Interviewer: What is the target?

Designer: It is a DUF1844 domain-containing protein from Planctomycetota, or possibly one domain of it. The binder is a nanobody. All structures and binding effects here are computational predictions, with no experimental measurement behind them.

Interviewer: The target sequence is: MSETEATILSRLVDPETPTLSEEAARSILAMRFSADDEATMHVLLDKANAGTITPDEQEVADTYERIGHMLALMQSKARLSLKDSPSAA

The starting nanobody is: QVQLQESGGGLVQPGGSLRLSCAASGFTSFINVMGWFRQAPGKEREFVAASVWLDGATNYADSVKGRFTISTDNAKNTVYLQMNSLNSGDTAVYYCAAAWYRGSPADDEDDYNYWGQGTQVTVSS

In silico complex, binder last:
């Protein structure tokens, strides 16, 4: 993921500002990639490590990285939003 | 495949300290959680500590809370476990583990995608 994309995502999500409701934060913490997406990620990771990944496959891997980073930022915000609540997902 | 390499294990006296390191190599772009587990002789592997890579959120087993500290060095793709006030119950093989995007610093070994080979820690008087 490019430095510009990372910076834009950080400003968009604003993970250090704990403004999510308890319900929204719990829903966000429950989000995971599907089993099919994880299987795709495994294949791409193996190809990247073997040096056999194609340009098209690299674009798919970059897409997973961008979406994964956005999810991580949202989940950071979610955990912070629950910090003063005793229930965490 | 992602490869995890632990180091820093050894023999230490009760009350002593050790710092374990775990370096991740290979394609690490999907990893967001790093953890430590341990297995004593004749026992099942148990959770020790975990950290979320992005924001440093942590989780500790009750048996190590206040004595052990997990930390990360993002520039080196490395996670550390500082172990203080060691006692004989801490004797075990310590395993580093890594997981893809998880909402919390997971304490369930089934959530982890990659495992190191382990490093022995022995606490003896």
């Amino acid at each position: 993921m490019s430095e510009t994309e990372a910076t834009i995502l950080s400003r968009l999500v604003d993970p250090e500002t704990p403004t999510l409701s308890e319900e929204a934060a719990r829903s966000i913490l429950a989000m995971r990639f599907s089993a099919d997406d994880e299987a795709t990620m495994h294949v791409l990771l193996d190809k990247a490590n073997a040096g056999t990944i194609t340009p098209d496959e690299q674009e798919v891997a970059d897409t997973y990285e961008r979406i994964g980073h956005m999810l991580a930022l949202m989940q950071s915000k979610a955990r912070l939003s629950l910090k003063d609540s005793p229930s965490a997902a | 495949q992602v490869q995890l390499q632990e180091s820093g294990g050894g023999l230490v006296q009760p009350g002593g300290s050790l710092r374990l390191s775990c370096a991740a190599s290979g394609f690490t772009s999907f990893i967001n959680v790093m953890g430590w587990f341990r297995q004593a002789p004749g026992k099942e592997r148990e959770f020790v500590a975990a950290s979320v890579w992005l924001d440093g959120a942590t989780n500790y087993a009750d048996s190590v809370k206040g004595r052990f500290t997990i930390s990360t060095d993002n520039a080196k793709n490395t996670v550390y476990l500082q172990m203080n006030s060691l006692n004989s119950g801490d004797t075990a093989v310590y395993y580093c583990a890594a997981a893809w995007y998880r909402g919390s610093p997971a304490d369930d070994e089934d959530d982890y995608n990659y495992w190191g080979q382990g490093t022995q820690v022995t606490v003896s008087s």

Where do they meet?

Designer: On a mostly helical surface. Numbering each chain sequentially, without an antibody scheme, the target's site includes a loop around R32 and F33, a helical stretch from E38 to N49, and another from A61 to R79. Each step mutates the parent, meaning the best nanobody so far, and is compared with it.

Interviewer: The first mutation is L to K at position 54, in CDR2. What happens?

Designer: The calculation strongly disfavors it. The parent's L54 rests against target A72 and L73, both nonpolar. With lysine, the complex cannot be modelled reliably, so its contacts are unknown. A likely problem is the cost of bringing a charge onto that hydrophobic patch.

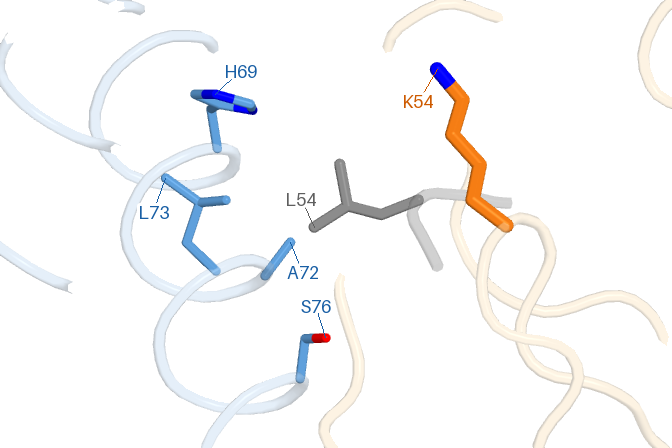
L to K at position 54 near target H69, A72, L73 and S76, with the old side chain gray, the new one orange and target residues blue. Dashes in these pictures mark polar contacts in a single prediction; only those that persist from model to model count as bonds in the text.

Interviewer: What about S to T at position 29, in CDR1, with V to T at position 52, in CDR2?

Designer: That pair is strongly disfavored. In the parent, S29 touches target E65 and V52 lies against target R79. The mutant has no dependable placement, and this step alone cannot divide the blame.

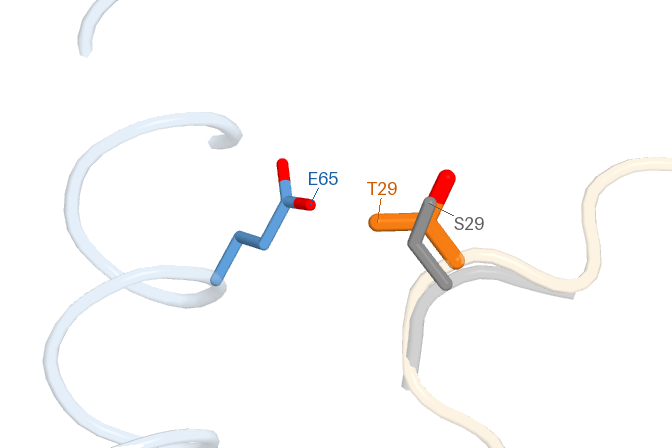
S to T at position 29, with target E65.

Interviewer: And V to T at position 52 alone?

Designer: It is disfavored too, though less severely, and the binding pose is again uncertain. Threonine keeps valine's branched shape but swaps a methyl for a hydroxyl. That polarity may suit the spot beside target R79 less well, or may disturb CDR2 itself.

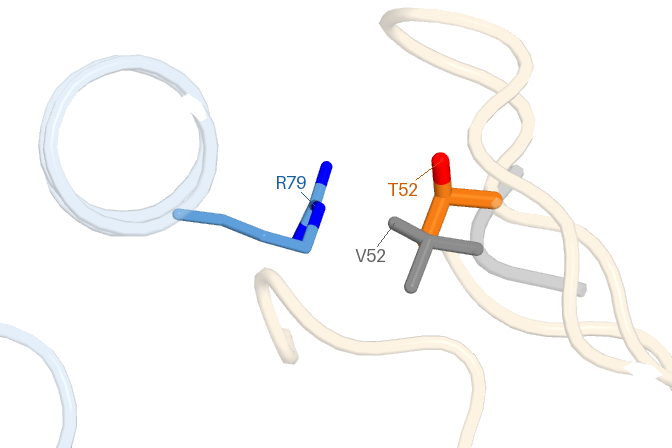
V to T at position 52, with target R79.

Interviewer: Next comes G to P at position 26, in CDR1, with R to D at position 102, in CDR3.

Designer: The calculation goes strongly against them. The parent's G26 only grazes target N49, while R102 forms a salt bridge with target E38 and lies against the like-charged R32. No reliable pose emerges for the mutant. Aspartate could repel E38, and proline could strain CDR1, but neither effect is isolated.

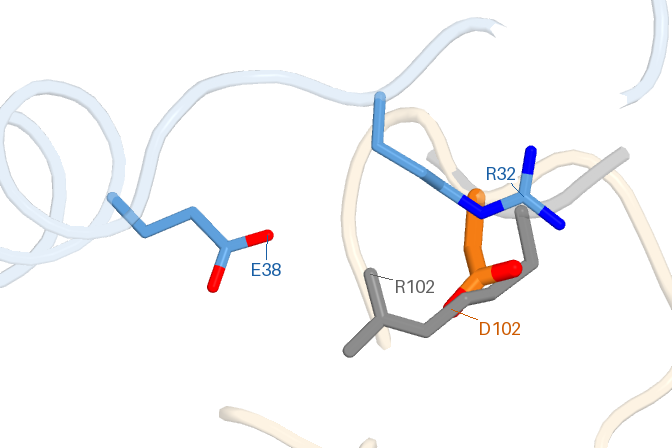
R to D at position 102, with target R32 and E38.

Interviewer: How about R to L at position 102 with Y to R at position 114, both in CDR3?

Designer: This combination is disfavored. Leucine cannot form the salt bridge to target E38, and arginine replaces a ring that lightly touches target H42 and L45. Either might matter, and the modelled pose is too uncertain to say more. The starting nanobody is still the parent.

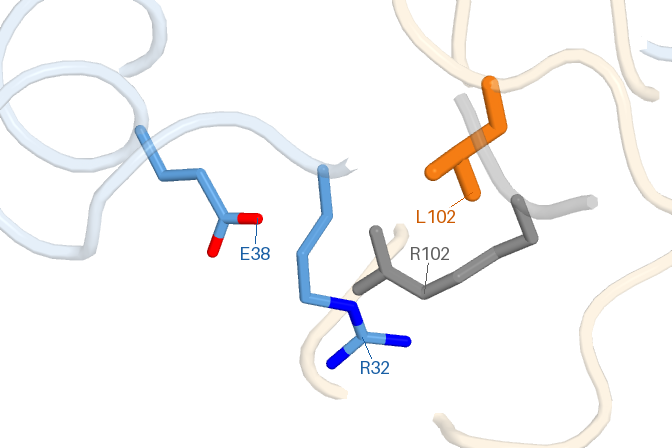
R to L at position 102, with target R32 and E38.

Interviewer: Then W to F at position 100, also in CDR3, with R to K at position 102?

Designer: The calculation favors this pair, and both mutations carry forward. F100 covers the same target residues as tryptophan: E38, M41, H42 and L45. K102 keeps the E38 salt bridge and no longer presses against target R32, although their charges remain close.

Elsewhere, the nanobody's Q1 loses its hydrogen bonds to target D46 and N49, its V2 meets target L45, and its F27 trades side-chain contact with L45 for N49. A smaller ring and a slimmer cation may fit more comfortably, but neither can be credited separately.

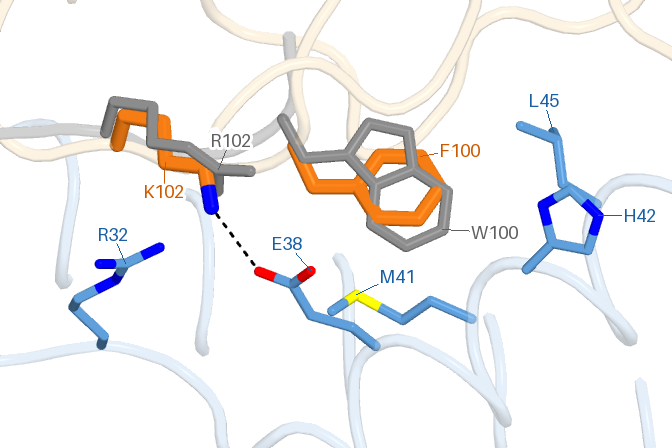
W to F at position 100 and R to K at position 102, with target R32, E38, M41, H42 and L45.

Interviewer: What does F to I at position 27, in CDR1, do?

Designer: It is favored and joins the parent. Isoleucine keeps phenylalanine's contacts with target A48 and N49, including the backbone hydrogen bond to N49, and also reaches target L45. The nanobody's Y114 gains a hydrogen bond to target D46. A compact, branched side chain seems to fit this end of the helix better than a flat ring.

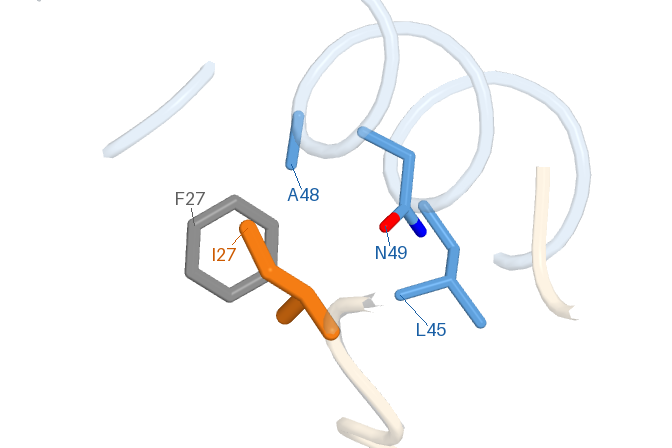
F to I at position 27, with target L45, A48 and N49.

Interviewer: And G to P at position 103, in CDR3?

Designer: The calculation favors that, so it carries forward. Glycine offers only backbone hydrogen bonds, to target Q75 and R79. Proline keeps the one to R79 and gives up the other, while its ring nestles against target L29, R32 and Q75. The nanobody's Y114 also gains a hydrogen bond to target H42. Proline probably fills empty space, and it may stiffen the loop in a useful shape.

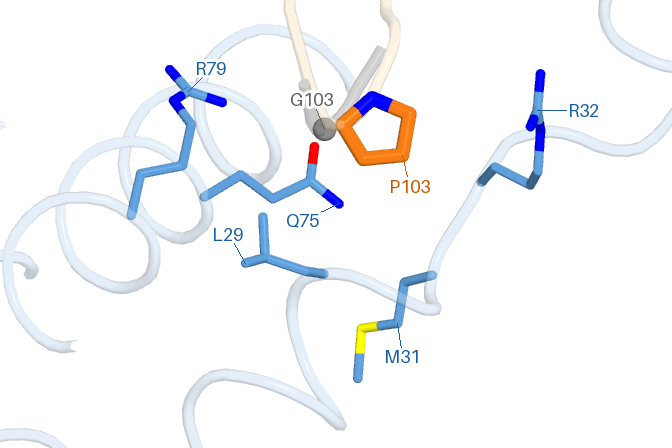
G to P at position 103, with target L29, M31, R32, Q75 and R79.

Interviewer: What about L to I at position 54?

Designer: The calculation finds essentially no difference, and the parent keeps leucine. Both isomers lie against target A72 and L73, and the nanobody's V52 moves into closer contact with target R79. The patch appears to accept either arrangement of the same hydrophobic bulk.

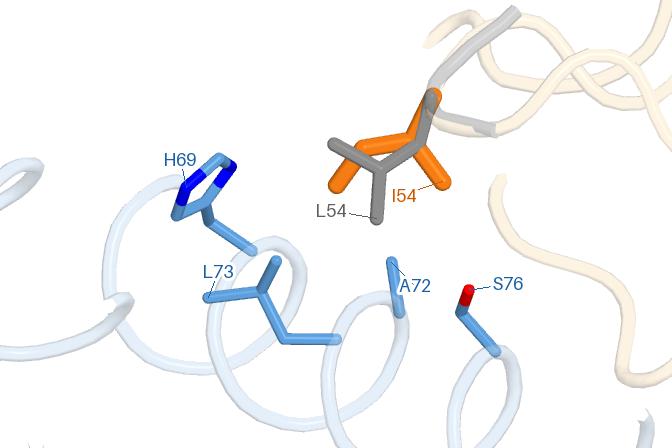
L to I at position 54, with target H69, A72, L73 and S76.

Interviewer: And L to S at position 54?

Designer: Serine is disfavored. It loses target L73 and only brushes A72, and the nanobody's Y114 loses its hydrogen bond to target H42. Taken with lysine and isoleucine, this suggests the position needs a nonpolar side chain large enough to cover the patch.

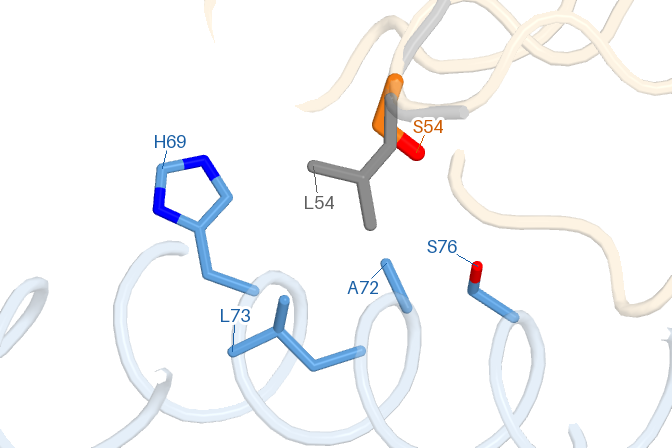
L to S at position 54, with target H69, A72, L73 and S76.

Interviewer: Now V to T at position 52 comes with Y to L at position 114.

Designer: Together they are disfavored. Either residue at 52 makes only faint contact with target R79. Leucine at 114 still touches target H42, but loses tyrosine's contact with L45 and its hydrogen bonds to H42 and D46. A new hydrogen bond from the nanobody's N113 to target E38 apparently does not compensate. Since T52 is disfavored alone in an earlier parent, leucine cannot take all the blame.

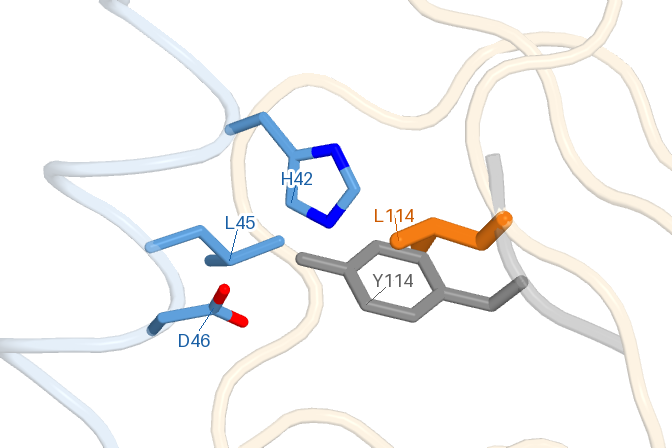
Y to L at position 114, with target H42, L45 and D46.

Interviewer: How does S to T at position 29 fare by itself?

Designer: It comes out neutral and is not kept. Serine skims target L45 and E65, whereas threonine sits more firmly against E65, with no evident benefit. The parent has changed since threonine's paired appearance, so this does not fully explain that result.

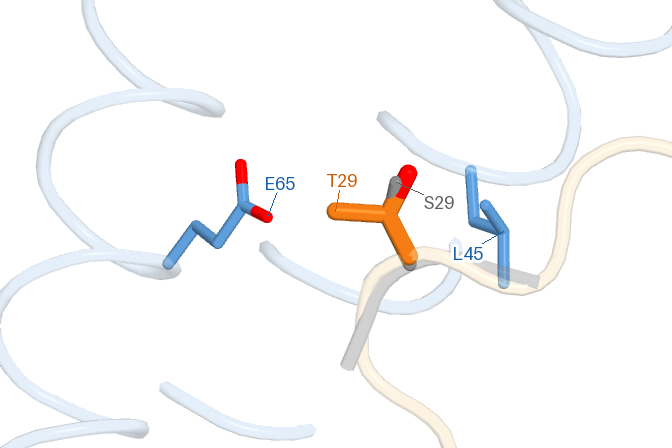
S to T at position 29, with target L45 and E65.

Interviewer: What about A to L at position 57, in CDR2?

Designer: It is strongly disfavored by the calculation. Alanine hardly reaches target R79, while leucine presses against it, and the nanobody's P103 loses contact with target Q75. Those changes do not readily explain so large an effect. The extra bulk may crowd R79, which is also the partner of the nanobody's D55 and P103.

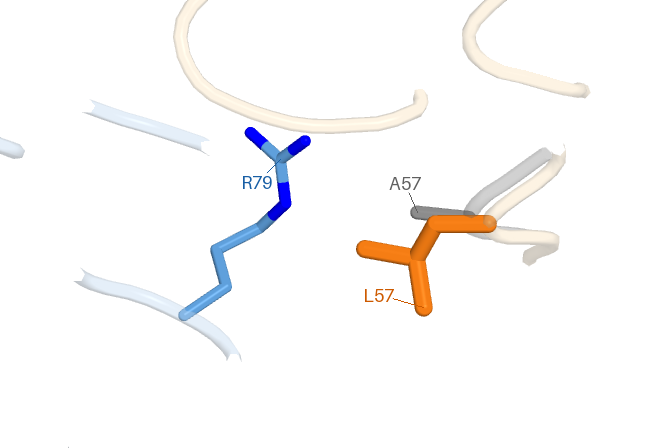
A to L at position 57, with target R79.

Interviewer: And Y to T at position 114?

Designer: The calculation disfavors it. Tyrosine lies against target H42 and L45 and hydrogen-bonds to H42 and D46, while threonine makes no lasting contact with the target. Both have a hydroxyl, so the difference is probably the ring, which supplies surface and carries that hydroxyl out to its partners.

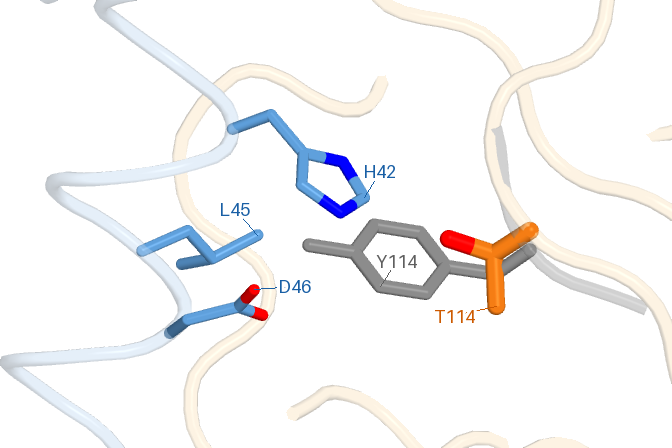
Y to T at position 114, with target H42, L45 and D46.

Interviewer: Next is L to I at position 54 with P to G at position 103.

Designer: That pair is disfavored. I54 holds the contacts with target A72 and L73, and the nanobody's V52 again draws closer to target R79. Glycine recovers its backbone hydrogen bond to target Q75 but loses proline's ring contacts with L29, R32 and Q75. Because isoleucine alone is neutral in this same parent, removing proline is the likely cause.

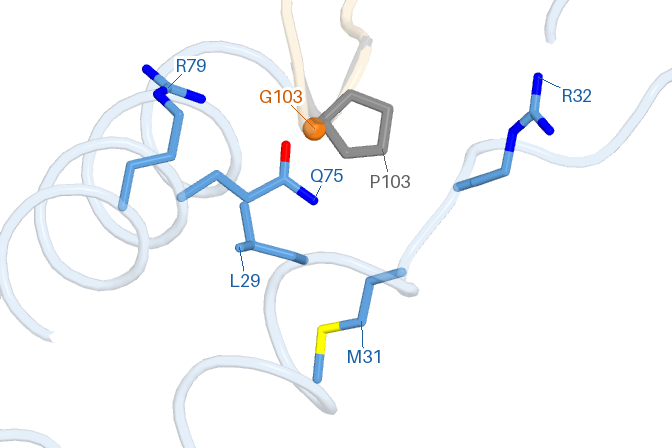
P to G at position 103, with target L29, M31, R32, Q75 and R79.

Interviewer: What happens with F to M at position 100?

Designer: Methionine is disfavored. It keeps phenylalanine's contacts with target M41 and H42 but misses L45. The nanobody's Y114 loses its hydrogen bond to H42, although its V52 gains contact with target R79. Hydrophobicity alone seems insufficient here, and a rigid ring may span this helical face better than a flexible chain.

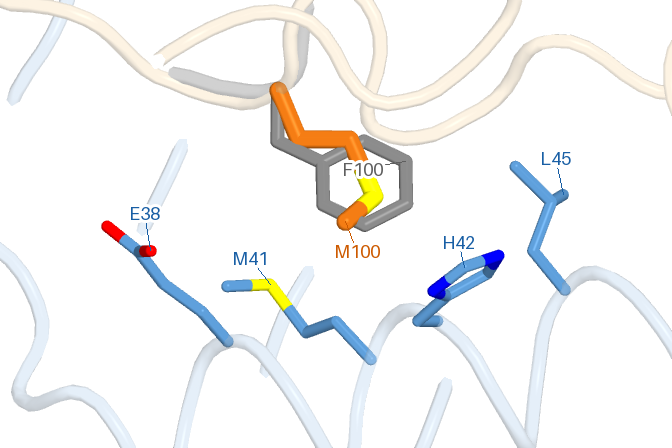
F to M at position 100, with target E38, M41, H42 and L45.

Interviewer: And S to K at position 29?

Designer: The calculation neither favors nor disfavors it, so serine stays. In place of serine's glancing contacts, lysine lies along target A61 and E65 and forms salt bridges with D62 and E65. Exposed salt bridges often yield little, because they cost hydration and side-chain freedom, and that may be the case here.

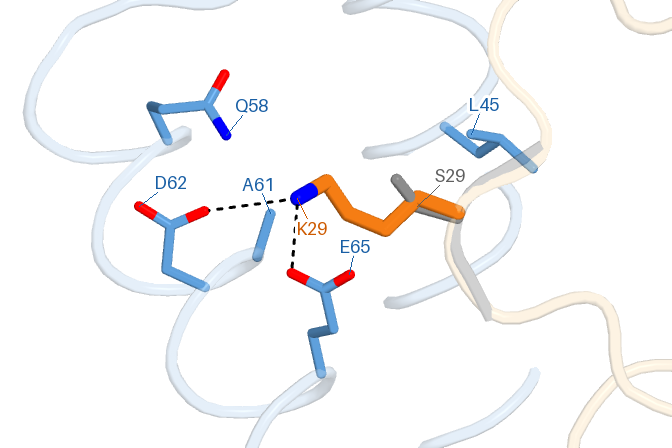
S to K at position 29, with target L45, Q58, A61, D62 and E65.

Interviewer: What about F to S at position 30, in CDR1?

Designer: The calculation disfavors it heavily. Phenylalanine bridges both helical stretches of the target, touching M41 and L45 on one and A61, Y64 and E65 on the other. Serine retains only a trace of contact with M41. The nanobody's P103 loses target Q75 and its Y114 loses the bond to H42, while its V52 and Y101 gain contact with target R79 and A72, respectively. The ring looks like a central anchor whose removal leaves a hollow.

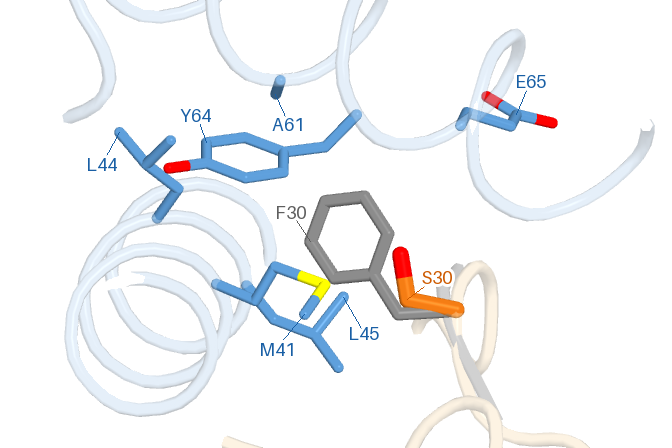
F to S at position 30, with target M41, L44, L45, A61, Y64 and E65.

Interviewer: And Y to Q at position 101, in CDR3?

Designer: That is strongly disfavored. Glutamine touches the same target residues as tyrosine, F33, M41 and G68, and the only loss is between the nanobody's P103 and target Q75. The contacts alone do not account for the size of the drop. Plausibly, a broad aromatic ring fills this nonpolar recess, whereas an amide is buried there without good partners.

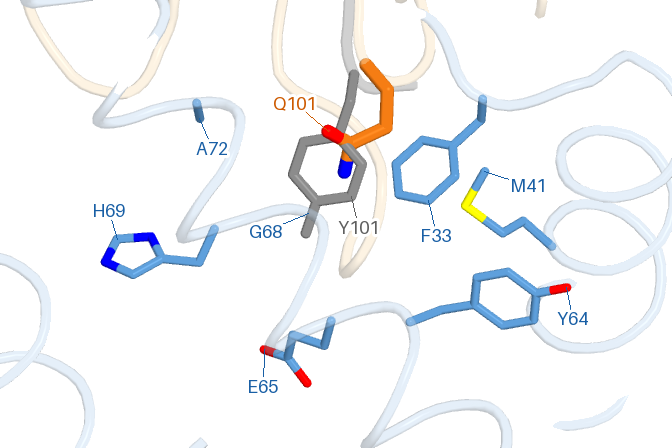
Y to Q at position 101, with target F33, M41, Y64, E65, G68, H69 and A72.

Interviewer: Which design is best overall?

Designer: The one carrying F to I at position 27, W to F at position 100, R to K at position 102 and G to P at position 103. The calculation strongly favors it over the start and predicts its interface confidently.

Its sequence is: QVQLQESGGGLVQPGGSLRLSCAASGITSFINVMGWFRQAPGKEREFVAASVWLDGATNYADSVKGRFTISTDNAKNTVYLQMNSLNSGDTAVYYCAAAFYKPSPADDEDDYNYWGQGTQVTVSS

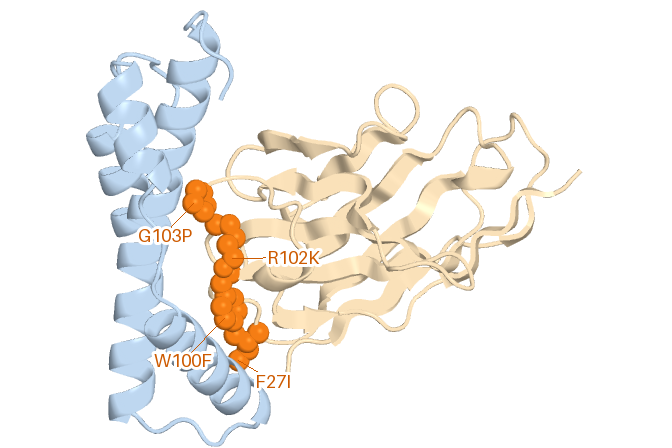
The final complex, with the target pale blue, the nanobody pale orange, and side chains that differ from the start as orange spheres.

Interviewer: So what does this target want from a binder?

Designer: The predictions favor aromatic rings at binder positions 30, 100 and 101, gathered around target M41. Around those, they favor isoleucine at 27 against target L45, A48 and N49, leucine or isoleucine at 54 over A72 and L73, and proline at 103 beside L29, R32 and Q75. Tyrosine at 114 supplies both a ring and hydrogen bonds to target H42 and D46.

The favored design also pairs binder K102 with target E38, binder D55 with R79, and binder D111 with R32. A positive charge at 102 looks useful, though that position only ever changes alongside another, and the two aspartates are untested. Position 29 tolerates serine, threonine or lysine without a predicted gain.

The predictions argue against giving up the rings, putting lysine or serine at 54, making 52 polar, or adding bulk at 57. Extra contacts alone do not improve predicted binding, and this surface seems to respond most to well-fitted nonpolar shapes.